User: An arginine on a strand of the PrcB C-terminal domain from Marininema sits where a nanobody meets it. What surrounds it in the starting complex?

The target is: MVSGSDRPSYRLISRGGEKQFHTSILEWVSSAKKERGVHVKEYEGFHYLLIAAGMKPNPGYRLVIEQVREDTVYIRELPPSEGMMTPQVVTYPYLLLRGKGSPPEVLDSITGKQITPSGPDP

The starting nanobody is: QVQLVESGGGLVQAGGSLRLSCVVSGSVSGVDSMGWYRQAPGKQRELVAAIYSDGYIYYVDSVKGRFTISKDNAKKTVYLQMNSLKPEDTADYFCNLLLTGEGLRQVWGQGTQVTVSS

Co-folded model of the target and the binder:
């Protein structure tokens, strides 16, 4: 049994807008954030875990970590605050984690289900 | 070693106010968020309010306009000012930190009970 006894450590390294990564990571993030789901890339001995909300109609949406358990990260999508004035500009909210070892499972804190790839947005 | 100690709960009549405090002790690295959760008997714990490291503040809809979260970095304390309390606010209130400096983990306080009588 390995659950919970030697779980790998992952750090949250970006809520978006980071400029301090190698170009290949920045390019990957720029592309992968457009597709809702969990994306993994290995670079220079680290695993990068991108948790992408997919396309949102305005910048008021925010993706946050609500709970952390053993080997699972629960995330929550927060809508714009009631009464918040937002421009109608498409955004792609995401969280970027970096670590070694097996990446954690990522679940929606409301539904308890895995973050599914987004359907087409016609 | 990080510890959280809540205080300020108690019994109050509907319409009243309480101010919860959460004192953070120990060395912290990489605080992502500081928040208040509550859990009523027989219900799931819910996020009430949070301050994120970039300054964003969240409130659950049922407390907007009545509750205010704030922090005092010098005192290492997070506050929840609760005004216009309703019996529905009755719950155990927990302070929470989400840390990311040495890997993602949460730290919880022991909780402080808030009881709002009608």
């Amino acid at each position: 049994m390995v659950s919970g006894s030697d779980r790998p450590s992952y750090r949250l390294i970006s809520r978006g807008g980071e400029k301090q990564f190698h170009t290949s990571i920045l390019e990957w993030v720029s592309s992968a954030k457009k597709e809702r789901g969990v994306h993994v890339k290995e670079y220079e001995g680290f695993h990068y875990l991108l948790i992408a909300a997919g396309m949102k109609p305005n910048p008021g949406y925010r993706l946050v970590i609500e709970q952390v358990r053993e080997d699972t990260v629960y995330i929550r999508e927060l809508p714009p605050s009631e009464g918040m004035m937002t421009p109608q500009v498409v955004t792609y909210p995401y969280l970027l984690l970096r670590g070694k070892g097996s990446p954690p499972e990522v679940l929606d804190s409301i539904t308890g289900k895995q973050i599914t790839p987004s359907g087409p947005d016609p | 070693q990080v510890q959280l100690v809540e205080s300020g709960g108690g019994l109050v009549q509907a319409g009243g106010s309480l101010r919860l405090s959460c004192v953070v002790s120990g060395s912290v690295s990489g605080v992502d968020s500081m928040g208040w959760y509550r859990q009523a008997p027989g219900k799931q714990r819910e996020l009430v309010a949070a301050i994120y490291s970039d300054g964003y503040i969240y409130y659950v809809d049922s407390v907007k306009g009545r509750f205010t979260i704030s922090k005092d970095n010098a005192k290492k304390t997070v506050y929840l000012q609760m005004n216009s309390l309703k019996p529905e606010d009755t719950a155990d209130y927990f302070c929470n930190l989400l840390l990311t400096g040495e890997g993602l983990r949460q730290v919880w306080g022991q909780g402080t009970q808030v009881t709002v009588s009608s």

Advisor: That is target R62, numbering each chain sequentially rather than by an antibody scheme. In the binder's CDR2, D54 forms a salt bridge with it and Y56 rests against it. CDR3 covers target L12, I65 and V68 and hydrogen-bonds to the nearby backbone. All structures and outcomes here are computed, and none has been tested by experiment.

User: What does L104E do in CDR3?

Advisor: Predicted affinity is far lower, so the starting design stays. Binder L104 lies against target I65, V68 and L97, and its backbone bonds to that of Y10. The mutant cannot be placed reliably, but a charge probably suits this hydrophobic patch poorly.

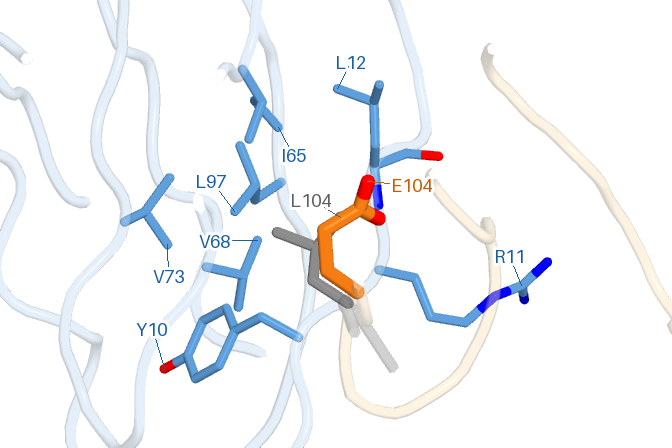
L104E is laid onto the earlier pose, with the old side chain gray, the new one orange and target residues including Y10, I65, V68 and L97 blue. The close-ups each come from a single predicted structure, whose polar contacts are dashed; the text follows the consensus of the predictions, so the two can differ.

User: And Y56E in CDR2?

Advisor: It lowers predicted affinity and is dropped. Glutamate only grazes target R62, where tyrosine rested against it. An opposite charge apparently cannot substitute for a ring beside this arginine.

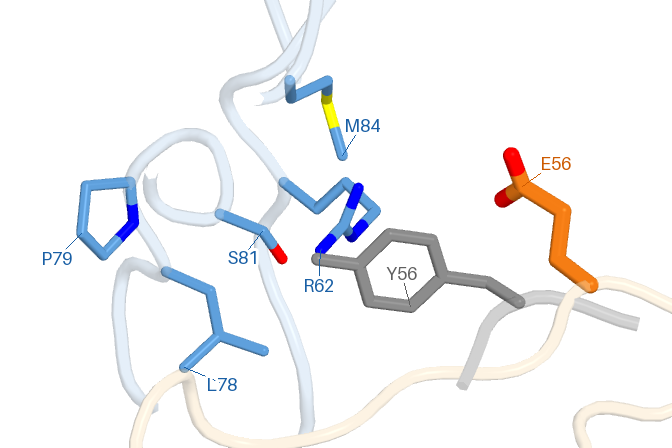
Y56E is shown with target R62, L78 and M84.

User: What about Y56F?

Advisor: Predicted affinity is essentially unchanged, and tyrosine stays. Phenylalanine keeps the contact with target R62 and also touches L78, suggesting that the ring matters more than the hydroxyl at this stage.

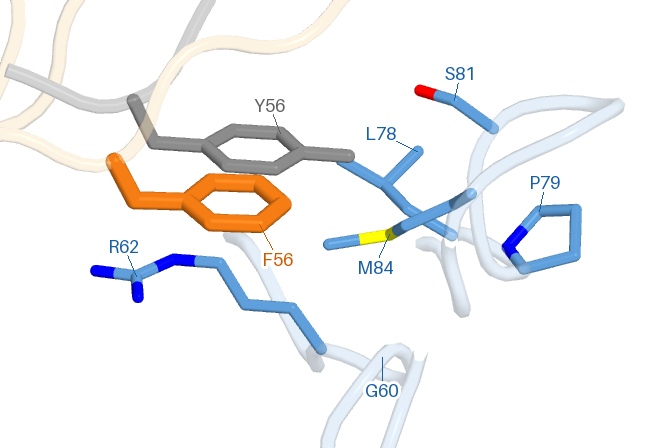
Y56F appears beside target G60, R62 and L78.

User: How does Y56S fare?

Advisor: This mutant has lower predicted affinity. Serine makes no lasting target contact, and binder D54 loses its salt bridge to target R62, although binder Y52 gains contact with target R15. The ring may help position R62 for that bridge.

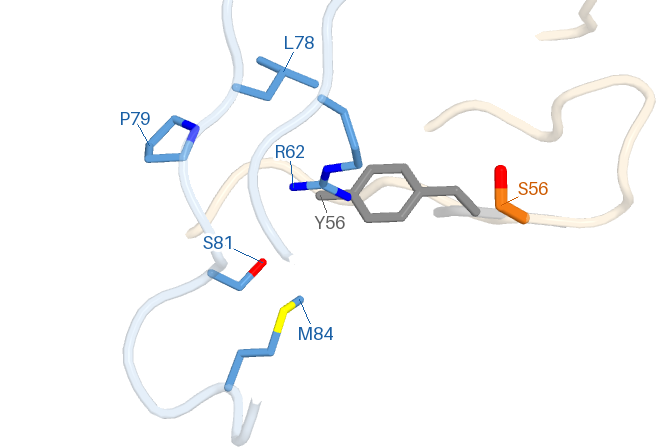
Y56S is drawn with target R62, L78 and P79.

User: Back in CDR3, what happens with Q106W?

Advisor: Predicted affinity comes out far lower. Binder Q106 hydrogen-bonds to the backbone of target E66 and V68 while touching Q67 and V68. The mutant has no dependable pose, though a bulky indole is unlikely to reproduce the bonds of glutamine's amide.

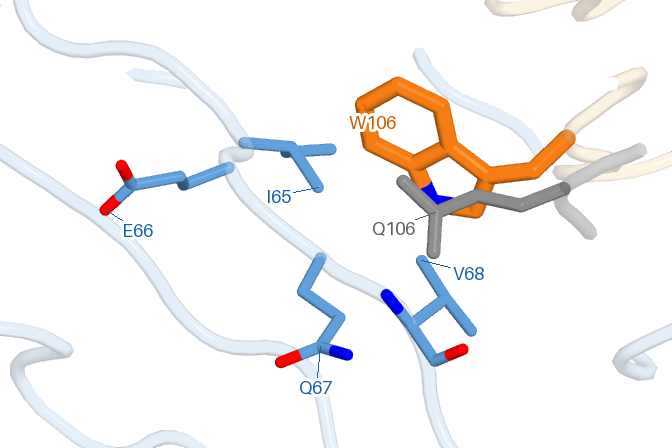
Q106W is shown near target I65, E66, Q67 and V68.

User: What does D32P do in CDR1?

Advisor: Predicted affinity is lower, leaving the start as the best design so far. Proline loses aspartate's contact with target L12, and a new contact between binder Y52 and target L78 does not appear to compensate. Proline may also constrain the loop.

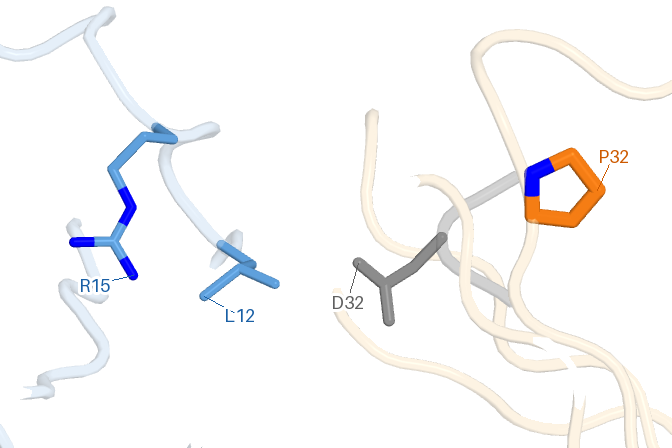
D32P appears with target L12 and R15.

User: And T100L in CDR3?

Advisor: Predicted affinity is higher, and the replacement is carried forward. Threonine touched target L12 and made hydrogen bonds to R11 and the L12 backbone. Leucine touches both L12 and I65 and pairs backbone to backbone with L12, so fuller hydrophobic coverage is a plausible reason.

Nearby, binder L104 trades its backbone bond to target Y10 for packing there and leaves I65, while binder Q106 stops resting on target V68.

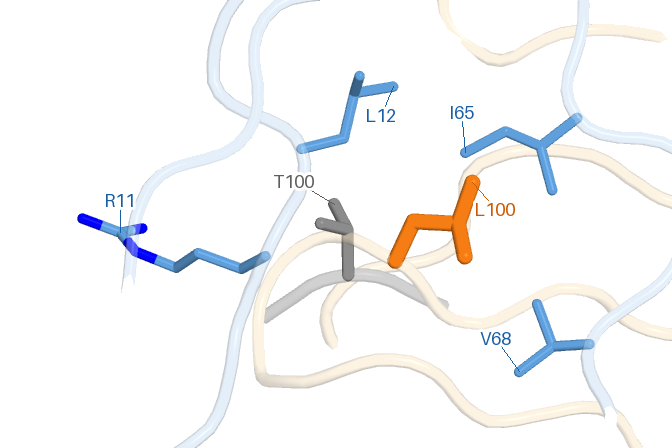
T100L is drawn among target R11, L12, I65 and V68.

User: What does Y52V in CDR2 do on that background?

Advisor: It gives higher predicted affinity, making T100L/Y52V the best design so far. Tyrosine lay against target V64, whereas valine meets R15. Binder D32 and L47 gain contacts with target L12 and R76 respectively, and binder Y37 shifts its hydrogen bond from the backbone of target E66 to its side chain.

Binder L100 loses its backbone bond to target L12 and its I65 contact. The smaller residue may let the whole interface settle differently.

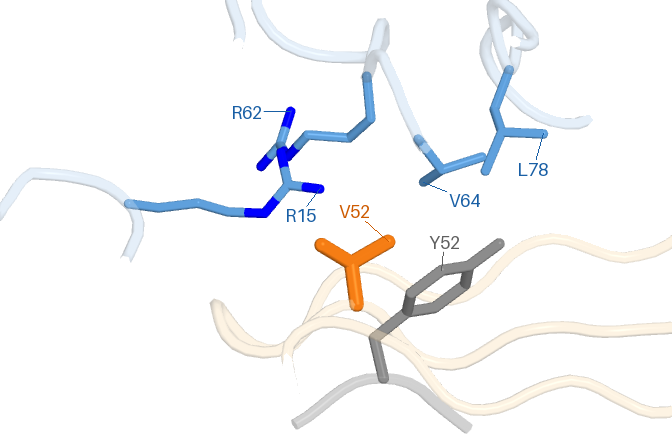
Y52V is shown with target R15, R62, V64 and L78.

User: What about L100N?

Advisor: Predicted affinity is lower, so leucine stays. Leucine touches target L12 and S14; asparagine keeps L12 and bonds to its backbone, but loses S14. Binder D32 and L47 lose their recent contacts, and Y37 its bond to target E66. With threonine also behind leucine, nonpolar bulk seems more useful here than a polar group.

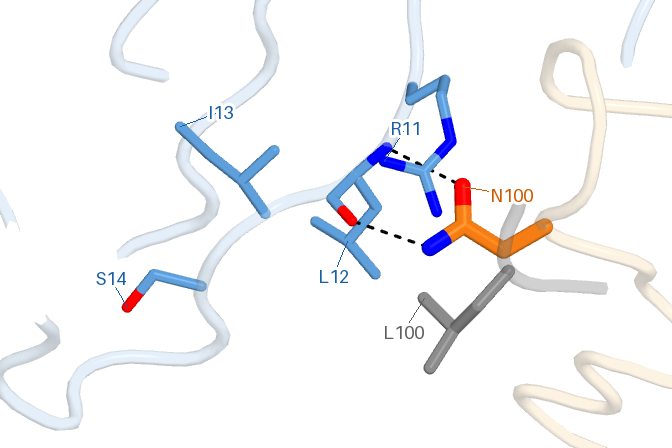
L100N appears beside target R11, L12, I13 and S14.

User: How does Y56L compare?

Advisor: Its predicted affinity is far lower. In the best design so far, binder Y56 now touches target G60, R62, L78 and M84 and hydrogen-bonds to the backbone of G60 and P79. Leucine retains only R62, probably because it lacks tyrosine's reach, flat face and hydroxyl. Among other shifts, binder D54 stops packing against that arginine.

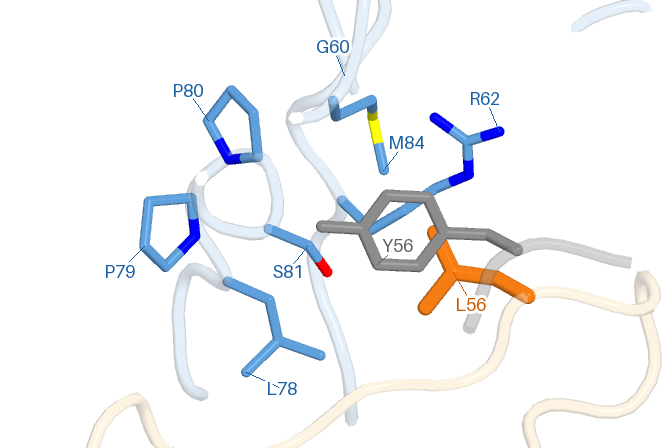
Y56L is drawn with target G60, R62, L78, P79 and M84.

User: And G103A in CDR3?

Advisor: Predicted affinity rises, and G103A joins T100L/Y52V. Glycine only brushed target P8, Y10 and R11, while alanine sits against P8. The methyl group probably fills a small gap and may also steady the loop.

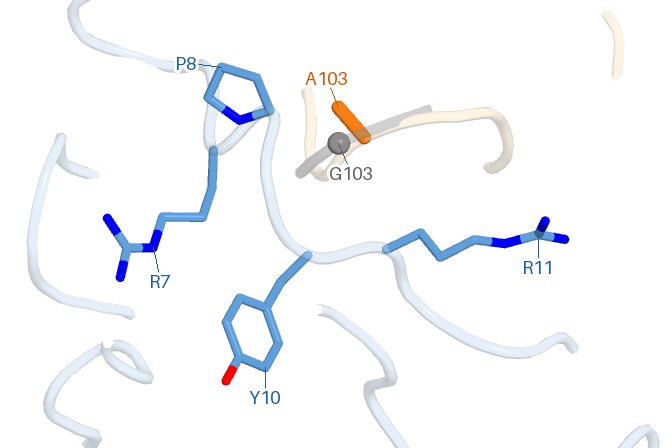
G103A is shown near target P8, Y10 and R11.

User: What happens with D32W?

Advisor: The result is far lower predicted affinity. Binder D32 by now touches target L12 and forms a salt bridge with R15. Tryptophan reaches L12, S14, R15 and L95 but cannot pair charges.

Binder V52, L47 and Y37 also lose interactions with target R15, R76 and E66 respectively. New ones appear, including a bridge from binder D54 to target R15, but the large ring seems to displace a better arrangement.

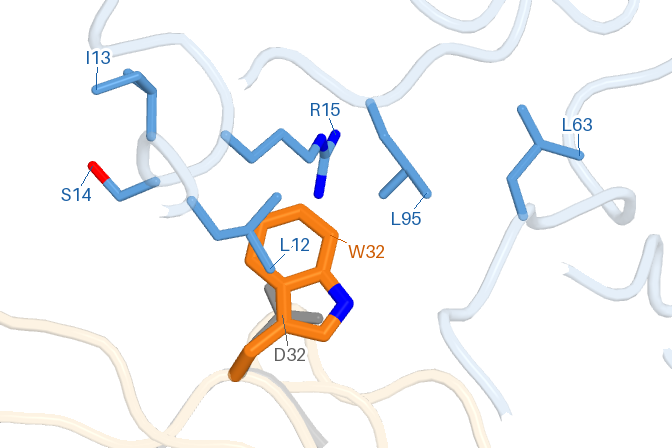
D32W appears among target L12, S14, R15 and L95.

User: What does Y56V do?

Advisor: Predicted affinity falls sharply. Valine touches only target R62, giving up tyrosine's other contacts and both bonds to the target backbone, and binder Y37 loses its bond to target E66. This short side chain presumably cannot span the site.

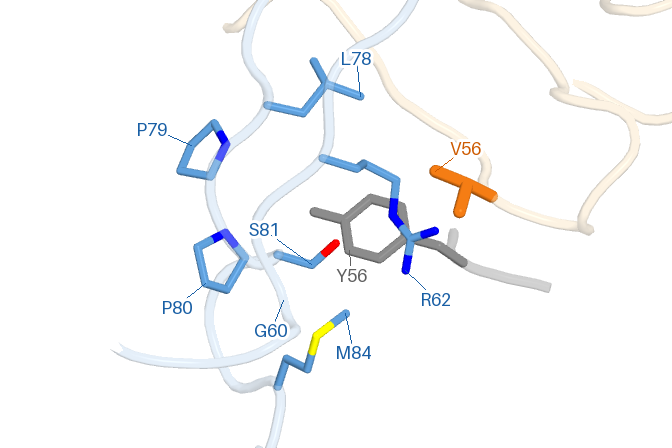
Y56V is drawn beside target G60, R62, L78 and P79.

User: And R105W in CDR3?

Advisor: This replacement lowers predicted affinity. Neither side chain holds a consistent contact with the target. Binder Y37 loses its bond to target E66 and binder L47 leaves target R76, but the local contacts do not explain why.

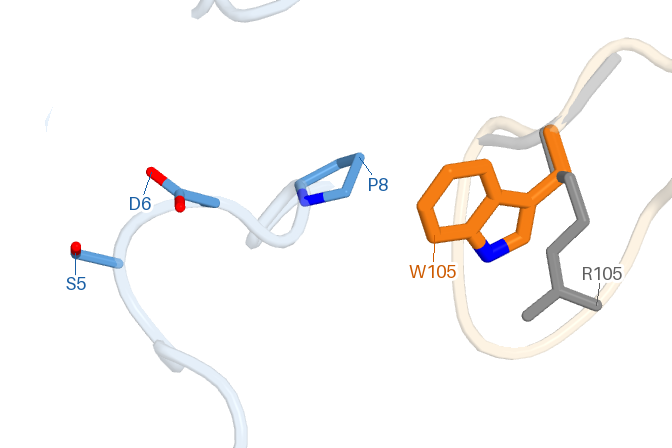
R105W is shown with target S5, D6 and P8.

User: How about S33L in CDR1?

Advisor: Predicted affinity holds about level, so serine stays. Leucine reaches target V64 where serine had no stable contact, and binder Y58 gains a hydrogen bond to target R76. Added contacts alone do not guarantee a better prediction.

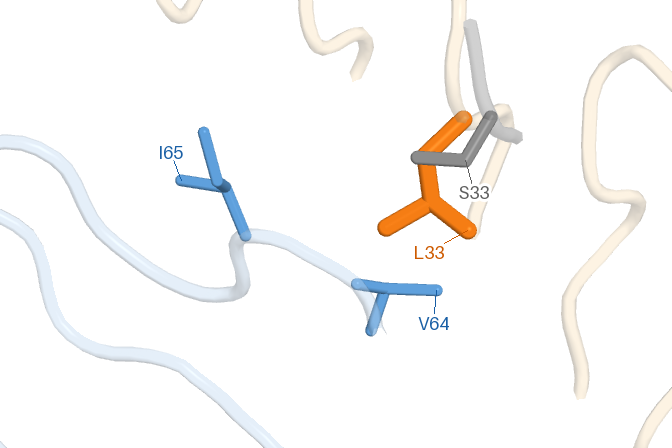
S33L appears next to target V64 and I65.

User: What does Y56W do?

Advisor: Predicted affinity is far lower. Tryptophan still touches target R62 and L78 and bonds to the G60 backbone, but loses the P79 bond and the packing against G60 and M84. Binder Y37, L47 and D54 each lose an interaction too. The larger ring probably has an unsuitable shape and holds its hydrogen-bond donor elsewhere.

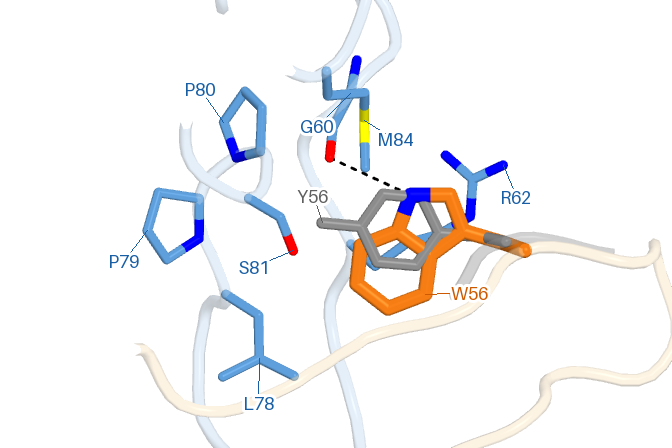
Y56W is drawn with target G60, R62, L78, P79 and M84.

User: Which design is best overall?

Advisor: Y52V/T100L/G103A, which has a confidently modelled interface and far higher predicted affinity than the start.

Its sequence is: QVQLVESGGGLVQAGGSLRLSCVVSGSVSGVDSMGWYRQAPGKQRELVAAIVSDGYIYYVDSVKGRFTISKDNAKKTVYLQMNSLKPEDTADYFCNLLLLGEALRQVWGQGTQVTVSS

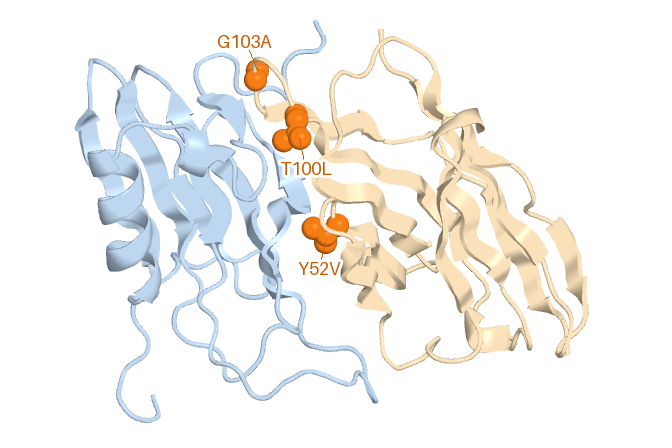
The whole final complex shows the target in pale blue and the binder in pale orange, with the Y52V/T100L/G103A side chains as orange spheres.

User: So what does this target want from a binder?

Advisor: The predictions favor a CDR3 with fitted nonpolar side chains: L100 on target L12 and S14, A103 on target P8, and L104 on target I65 and V68. Beside them, binder Q106 supplies hydrogen bonds to the target backbone.

In CDR2, they favor valine over tyrosine at 52, and tyrosine at 56 to lie against target R62 and bond to the G60 and P79 backbone. Phenylalanine matched it in the starting design but was not tried once those bonds appeared. Binder D32 and D54 pair with target R15 and R62 respectively, although D54 itself was never replaced.

On the binder, the predictions argue against glutamate at 104, small polar residues at 100, proline at 32 and non-aromatic residues at 56. They also disfavor bulk for its own sake, since tryptophan lowers predicted affinity at 32, 56, 105 and 106.